# Binder substitutions at the surface of an Imm33-like domain

The target was an Imm33-like domain-containing protein from Micromonosporaceae. Its binding site spanned strands and neighbouring loops, with nonpolar and aromatic side chains flanked by charged ones.

Target sequence: MVGSSDVTPEQAGLCRRFEALPVAAPAGLNTGVSRSLLSRGRGRSGWLRRRPSSVSWPVYGIRHDVEGGTTGWYLWTGEYSEADDFYVPWHTAHLYERWPEVVPYLALPPGWRFVIAPGYEDVWFDRTDG

Starting minibinder, 93 residues: PSPFEAKEVKVNVNGKDLEVKLFNPFEEKDGDSIITSYPVDIYRGKGKMIVFFFVDGDEISFEVKDSRGDELKDLTDEELLEIFLKALKKVEQ

Predicted structure:
Amino acid sequence: MVGSSDVTPEQAGLCRRFEALPVAAPAGLNTGVSRSLLSRGRGRSGWLRRRPSSVSWPVYGIRHDVEGGTTGWYLWTGEYSEADDFYVPWHTAHLYERWPEVVPYLALPPGWRFVIAPGYEDVWFDRTDG
Amino acid sequence: PSPFEAKEVKVNVNGKDLEVKLFNPFEEKDGDSIITSYPVDIYRGKGKMIVFFFVDGDEISFEVKDSRGDELKDLTDEELLEIFLKALKKVEQ
């Protein structure tokens, strides 16, 4: 039962590395994800874009307060938008299965952020985002 | 040392002295094309900016993934590109 009610050893280890107290991200809850994250490198080019549509990295994550039904996580790739439909709810179990690279970060508590890619990691705390 | 290797260089752009960490690039395929992505951290004073530059043949695009502090808020798109190109040139030397 991946991500059910407990923090995995890998998640706990990552939280210790950043001196953060872990908060579980149960697989049965929803995480907000952008459409580009759902399609992971399968985007289609329409018109000319500043960013190639098939690039899946980096992944940006931010954890807001945990509320009923959500892990508090919001993850995205590509160009950020403040549109109301930018994030869609996605069962966190799918995230555990299809995005194993982000899984170690999912126990970081509310207020934490990350940017990750092959060979890159930045993880920090910032609650100023309103 | 960090498992995330970066080459560190200093560049000057329009009189602004910047420290740059240029991380190892990685490739992704887009149909028949290969996109090379360069993660870059840019520092000025206490300010930090995370920028990913995407190279597709002759074309360069980029996205600013985060910006902290006020010291880098005045960088233009043209200055960001110049920072990247100068940093690349310095690491080739």

All structures and binding outcomes described here were computed, and none was measured.

The starting binder laid its strands across target Val55, Pro58, Ala117 and Tyr120, with salt bridges to target Arg51 and Asp122. Each mutant was built from and compared with the incumbent, the best design up to that point. Residues belong to the binder unless assigned to the target.

## 1. F23L, F26W and E63L

The mutant combining F23L, F26W and E63L was a far poorer predicted binder than the start. Phe23 had rested against target Tyr120, Phe26 had met target Trp57, Ala117 and Pro118, and Glu63 had formed a salt bridge with target Arg51. No reliable complex emerged, and the effects of the ring changes and the lost charge could not be separated.

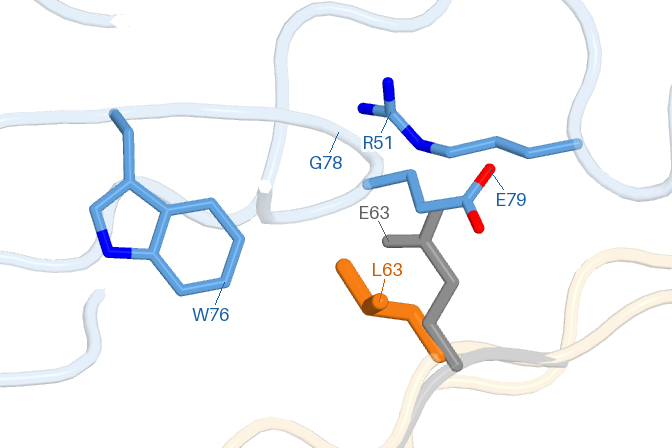
E63L is overlaid on the earlier pose near target Arg51, Trp76 and Glu79, with the old side chain gray, the new one orange and target residues blue. Only one of the repeated predictions is pictured each time, with dashes for its possible hydrogen bonds; the description keeps to bonds found in a majority of the models.

## 2. F4Y, F26V and I50V

With F4Y, F26V and I50V, the design ranked far lower. Phe4 had lain along target Gly119 to Glu121, Phe26 against target Trp57, and Ile50 against target Tyr120, Asp122 and Trp124. The smaller valines may have left gaps, but the mutant's placement was too uncertain to show this.

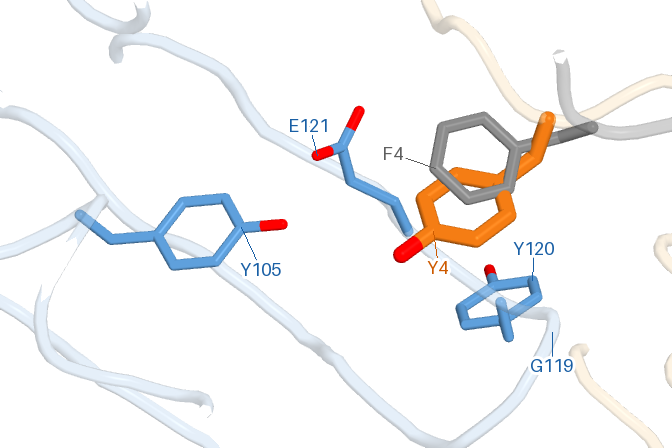
F4Y is shown with target Tyr105, Gly119, Tyr120 and Glu121.

## 3. F23P, E28F and D66E

F23P, E28F and D66E together came out far behind in the prediction, with no dependable binding mode. Glu28 had hydrogen-bonded to target Ser56, which a phenylalanine side chain cannot do. Proline removed the ring beside target Tyr120, while glutamate lengthened the acid beside target Trp124. Any of these could have contributed.

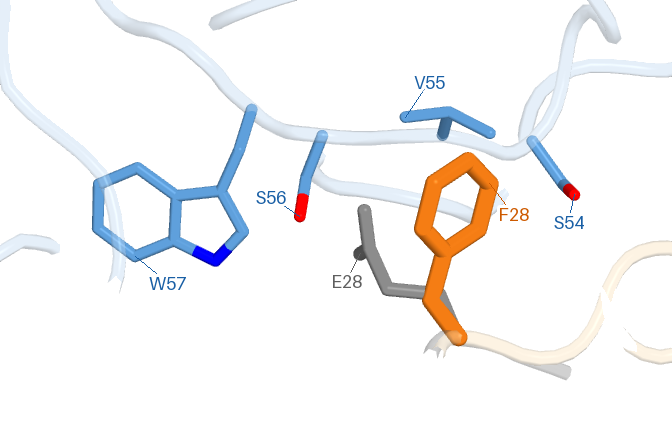
E28F is superimposed on the earlier pose beside target Ser54 to Trp57.

## 4. P39M, F54D and R68W

The P39M, F54D and R68W mutant was expected to be a much weaker binder. Pro39 had touched target Tyr120, Phe54 had covered target Arg51, Pro52 and Val55, and Arg68 had paired with target Asp122. Placing a carboxylate on a largely nonpolar patch and removing a salt bridge were plausible costs, although no trustworthy complex was obtained.

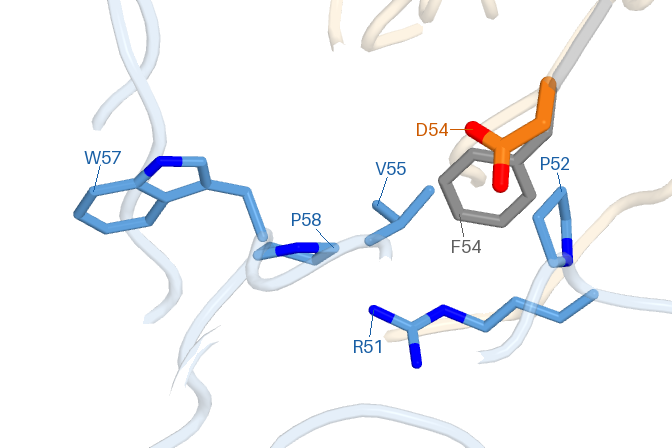
F54D is laid onto the earlier pose among target Arg51, Pro52 and Val55.

## 5. K65I

K65I alone gave a better predicted binder and became the incumbent. Lys65 had contacted target Pro58 and Trp76 and hydrogen-bonded to the backbone of target Gly78. Ile65 kept target Pro58 and reached target Val115, suggesting that a branched hydrocarbon suited this spot better than a flexible, charged chain.

Elsewhere, Phe62 gained a main-chain hydrogen bond with target Arg50, Val64 met target Arg49 and Pro3 met target Glu121, while Ile35 left target Val55. These adjustments may also have mattered.

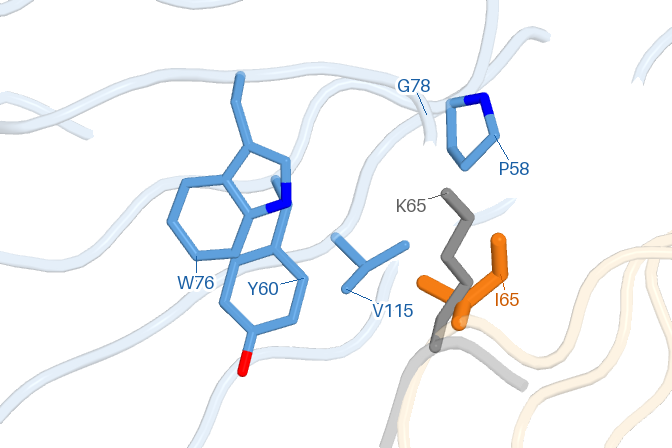
K65I is shown among target Pro58, Tyr60, Trp76, Gly78 and Val115.

## 6. F4Y, E63A and D66E

Adding F4Y, E63A and D66E put the design ahead in the prediction, and all were carried forward. Tyr4 followed target Gly119 to Glu121 as phenylalanine had. Glu66, like the aspartate before it, hydrogen-bonded to target Tyr60 and lay against target Trp124. Ala63 gave up the salt bridge to target Arg51 and the backbone hydrogen bond to target Glu79, which it now only grazed.

Ile35 regained target Val55, and Ile65 reached target Tyr60. Closer nonpolar fit may have outweighed the polar losses, but no single substitution could be credited.

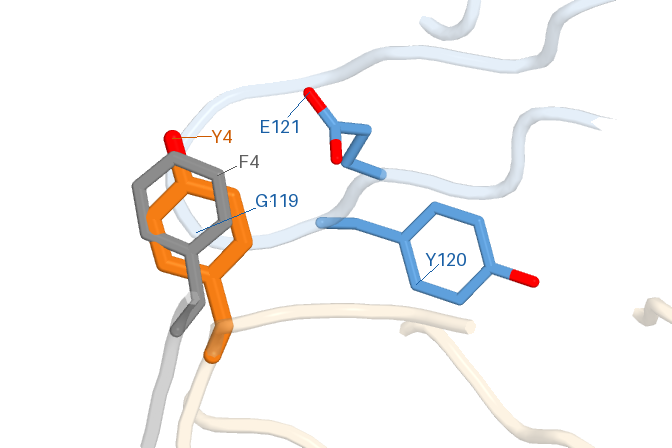
F4Y appears alongside target Gly119, Tyr120 and Glu121.

## 7. K29Q, F52K and E66D

The combination of K29Q, F52K and E66D ranked far below the incumbent and could not be placed reliably. Lys29 had made no persistent contact, and E66D restored the starting residue. Suspicion therefore fell mainly on F52K, which put a charge where a ring had met target Pro58, Ala117 and Tyr120, though it was not tested alone.

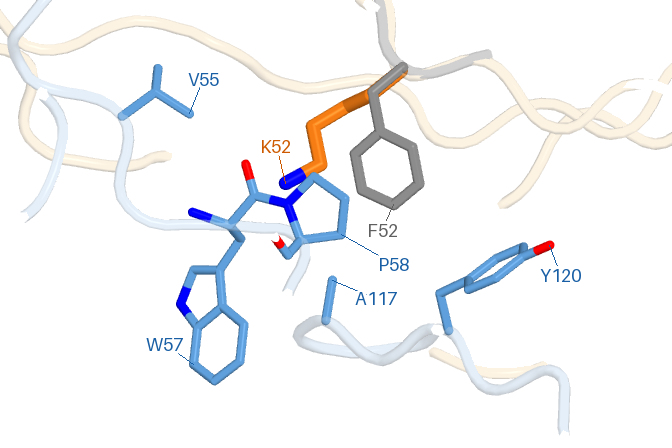
F52K is overlaid on the earlier pose near target Pro58, Ala117 and Tyr120.

## 8. I50K

I50K by itself produced a far poorer predicted binder. Ile50 had fitted against target Val115, Tyr120 and Asp122, whereas the mutant had no well-defined position on the target. Despite the nearby acid, lysine probably paid too much for partly burying its charge.

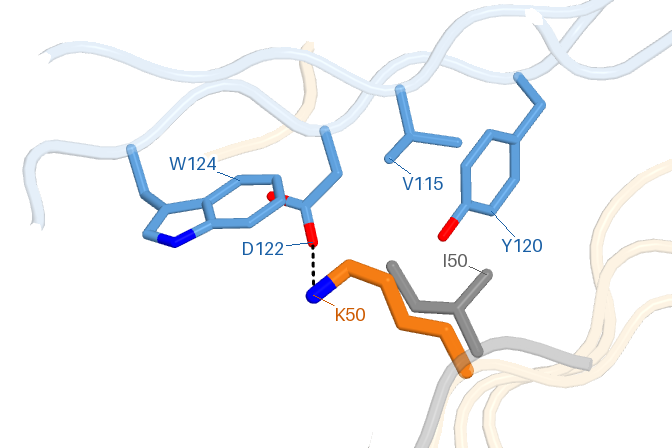
I50K is shown with target Val115, Tyr120, Asp122 and Trp124.

## 9. Y4M, D41W and F52W

Much weaker binding was expected for the mutant carrying Y4M, D41W and F52W. Each replaced residue had contacted target Tyr120, and Asp41 had also hydrogen-bonded to it. The bulky tryptophans may have crowded that ring, although no credible complex was available to check.

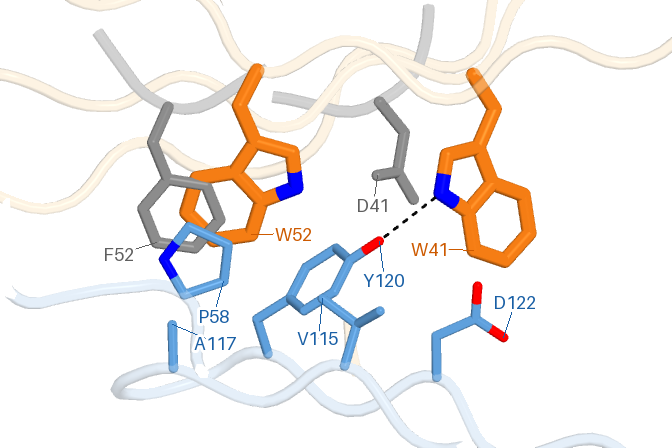
F52W and D41W appear near target Pro58, Ala117, Tyr120 and Asp122.

## 10. S2H

S2H ranked about level with the incumbent and was not kept. Ser2 had hydrogen-bonded to the backbone of target Glu121, a residue that histidine only brushed. This bond near the binder's terminus apparently contributed little.

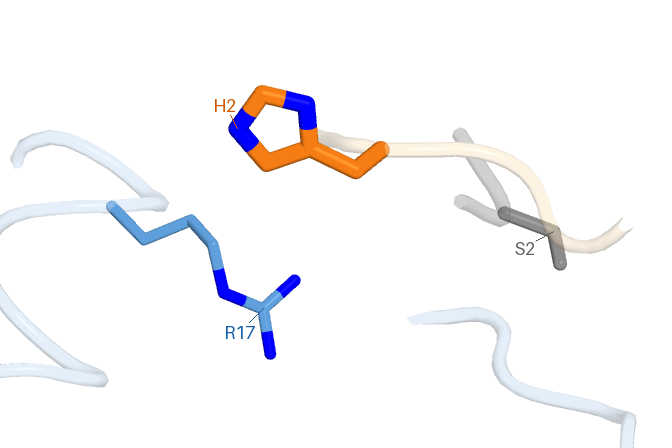
S2H is shown near target Arg17, with the old binder laid onto the new pose.

## 11. F26L, E28S and D30K

F26L, E28S and D30K left the design far behind in the prediction. Phe26 had contacted target Trp57, Ala117 and Pro118; Glu28 had met target Val55 and Trp57 while hydrogen-bonding to target Ser56; and Asp30 had touched target Ser54. Shorter side chains at 26 and 28, with a charge reversal at 30, may have loosened this strand's hold, but the new geometry remained unresolved.

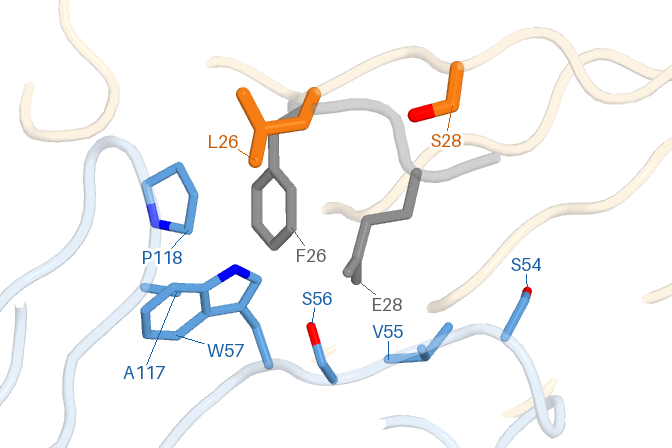
E28S and F26L are superimposed on the earlier pose beside target Ser56, Trp57, Ala117 and Pro118.

## 12. Y4L, K48G and F52M

The Y4L, K48G and F52M mutant ranked far lower and lacked a convincing bound arrangement. It removed the Lys48 salt bridge to target Asp122 and the rings at 4 and 52 that had adjoined target Tyr120. Glycine may also have destabilized its strand. The individual costs were unknown.

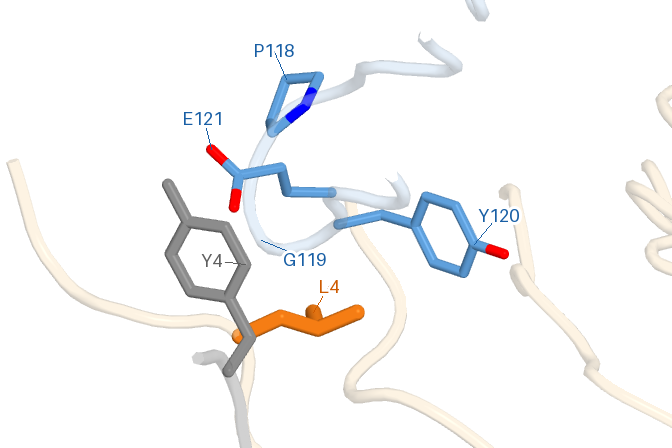
Y4L is laid onto the earlier pose along target Pro118 to Glu121.

## 13. E66K

E66K was expected to make a weaker binder. Lys66 stayed against target Trp124 but exchanged the hydrogen bond to target Tyr60 for a salt bridge with target Asp122. Meanwhile, Arg68 lost target Asp122 and Trp124, and Ile50 lost target Val115. The new ion pair thus seemed to displace an existing one.

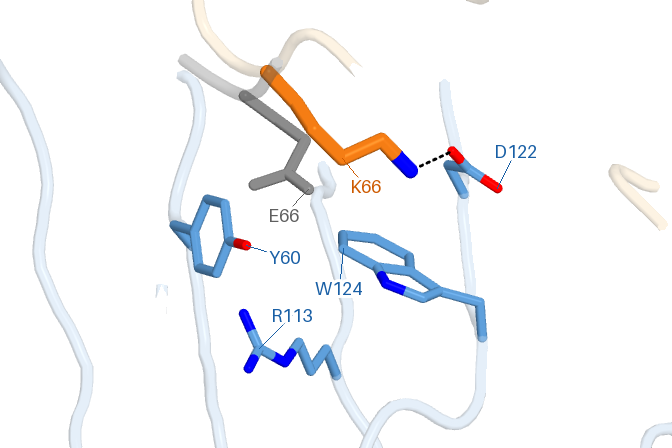
E66K is shown among target Tyr60, Arg113, Asp122 and Trp124.

## 14. N24D, S33D and L81E

Together, N24D, S33D and L81E ranked higher, and this mutant became the incumbent. Positions 24 and 33 had no persistent target contact before or after, and Glu81 lost the glancing contact of Leu81 with target Leu48. The binder became more negative, but direct contacts did not explain the gain.

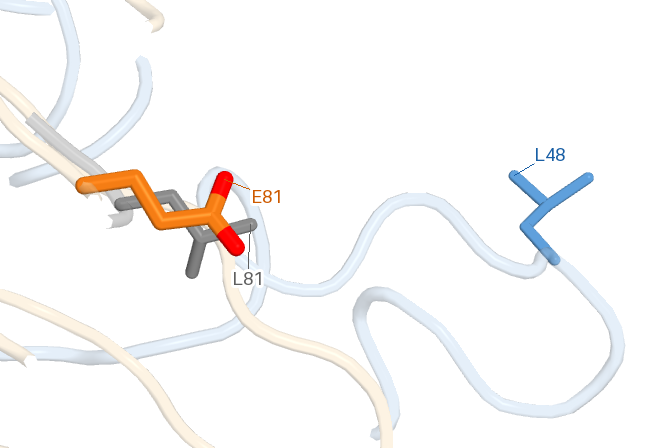
L81E appears near target Leu48.

## 15. F23L, E59N and R68A

A far poorer predicted binder resulted from F23L, E59N and R68A, with no reliable placement. Phe23 had adjoined target Tyr120, while Glu59 and Arg68 had formed salt bridges with target Arg51 and Asp122, respectively. Loss of the ring, the charges or both could have been responsible.

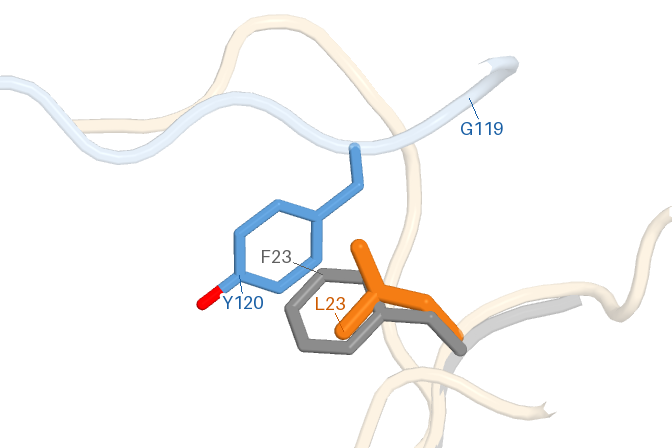
F23L is shown beside target Gly119 and Tyr120.

## 16. Y4P

Y4P came out roughly even in the prediction, so Tyr4 stayed. Proline still lay along target Gly119 to Glu121. Ser2 and Pro3 lost their contacts with target Glu121, while Asp30 gained one with target Ser54. An aromatic ring therefore appeared unnecessary at position 4.

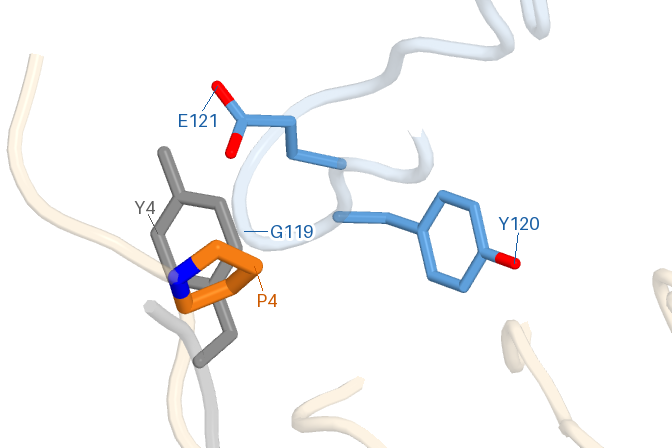
Y4P appears with target Gly119, Tyr120 and Glu121.

## 17. E28D

Predicted binding was essentially unchanged by E28D, which was not adopted. Asp28 kept the contact with target Val55 and the hydrogen bonds to target Ser56, and bonded to the backbone of target Trp57 instead of resting against that residue. The Gly31 backbone also gained a hydrogen bond to target Ser54. Either acid seemed able to satisfy this loop.

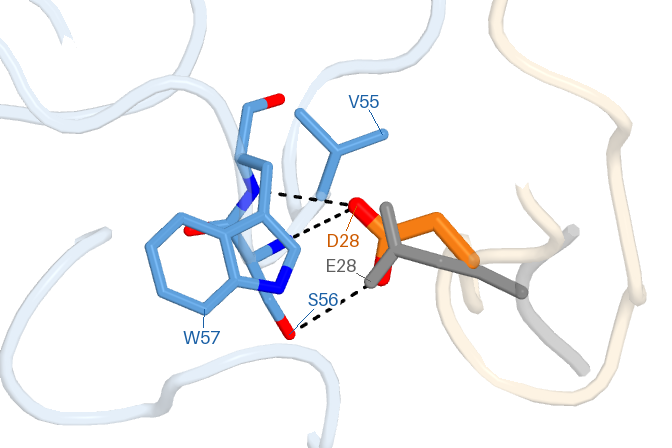
E28D is shown beside target Val55, Ser56 and Trp57.

## 18. E66Y

With E66Y, the design fell behind the incumbent in the prediction. Tyr66 still lay against target Tyr60 and Trp124, but its hydrogen bond went to target Asp126 instead of target Tyr60. Although Ile50 gained target Trp124, Arg68 lost target Asp122 and Trp124, Ile35 left target Val55, and Asp41 approached the like-charged target Asp122. As with lysine, disturbing the neighbours may have cost more than the new bond supplied.

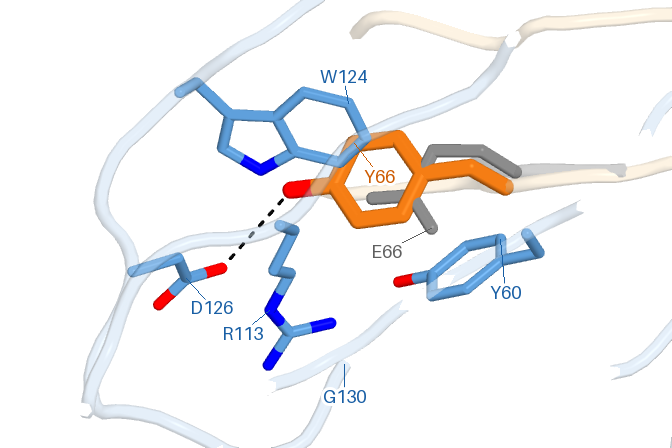
E66Y appears among target Tyr60, Arg113, Trp124 and Asp126.

## 19. F23L, D56N and R68L

The F23L, D56N and R68L mutant was expected to bind much more weakly, and its position on the target was uncertain. Asp56 had made no lasting contact. As in mutant 15, the Phe23 ring beside target Tyr120 and the Arg68 salt bridge to target Asp122 were removed together, implicating these positions without distinguishing them.

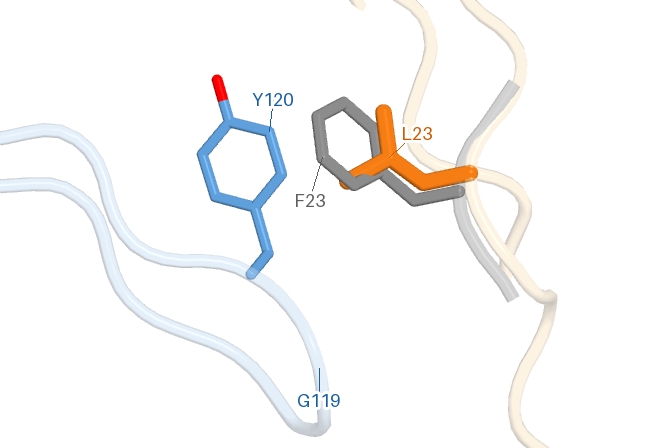
F23L is drawn with target Gly119 and Tyr120.

## The best design and the target's preferences

Mutant 14 was the best design overall and a far better predicted binder than the start, with a confidently modelled interface. It carried F4Y, N24D, S33D, E63A, K65I, D66E and L81E.

Final sequence: PSPYEAKEVKVNVNGKDLEVKLFDPFEEKDGDDIITSYPVDIYRGKGKMIVFFFVDGDEISFAVIESRGDELKDLTDEELEEIFLKALKKVEQ

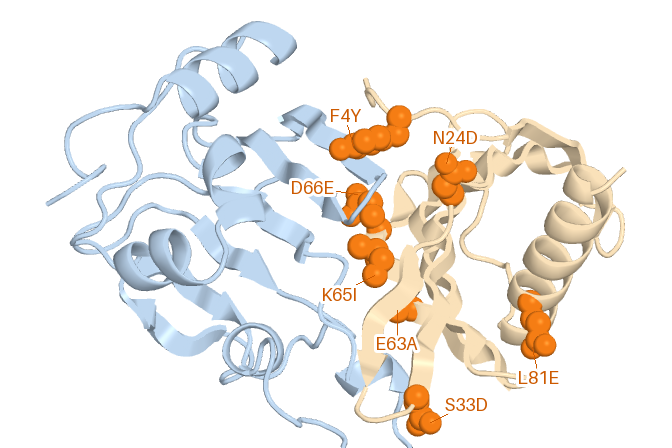
The whole final complex shows the target in pale blue, the binder in pale orange and side chains differing from the start as orange spheres.

The predictions favored a nonpolar centre, with Ile50, Phe52 and Ile65 covering target Pro58, Val115, Ala117 and Tyr120. Single substitutions supported isoleucine over lysine at both 50 and 65. Around this centre, Phe23, Pro39 and the hydrogen-bonding Asp41 met target Tyr120, Phe26 met target Trp57, and Phe54 met target Pro52 and Val55. The case for keeping these residues, and Phe52, rested on combined substitutions.

At the rim, the favored design offered an acid at 28 to target Ser56, glutamate at 66 to target Tyr60, Glu59 to target Arg51, and basic residues at 48 and 68 to target Asp122. Position 28 accepted either acid, positions 2 and 4 showed some tolerance, and the salt bridge from 63 appeared dispensable. Acids at 24, 33 and 81 helped as a group, for reasons that remained unclear.

The predictions argued against putting charge into the nonpolar centre, replacing central aromatic residues along with other interface positions, or giving position 66 a basic or bulky side chain that cost Arg68 its contacts.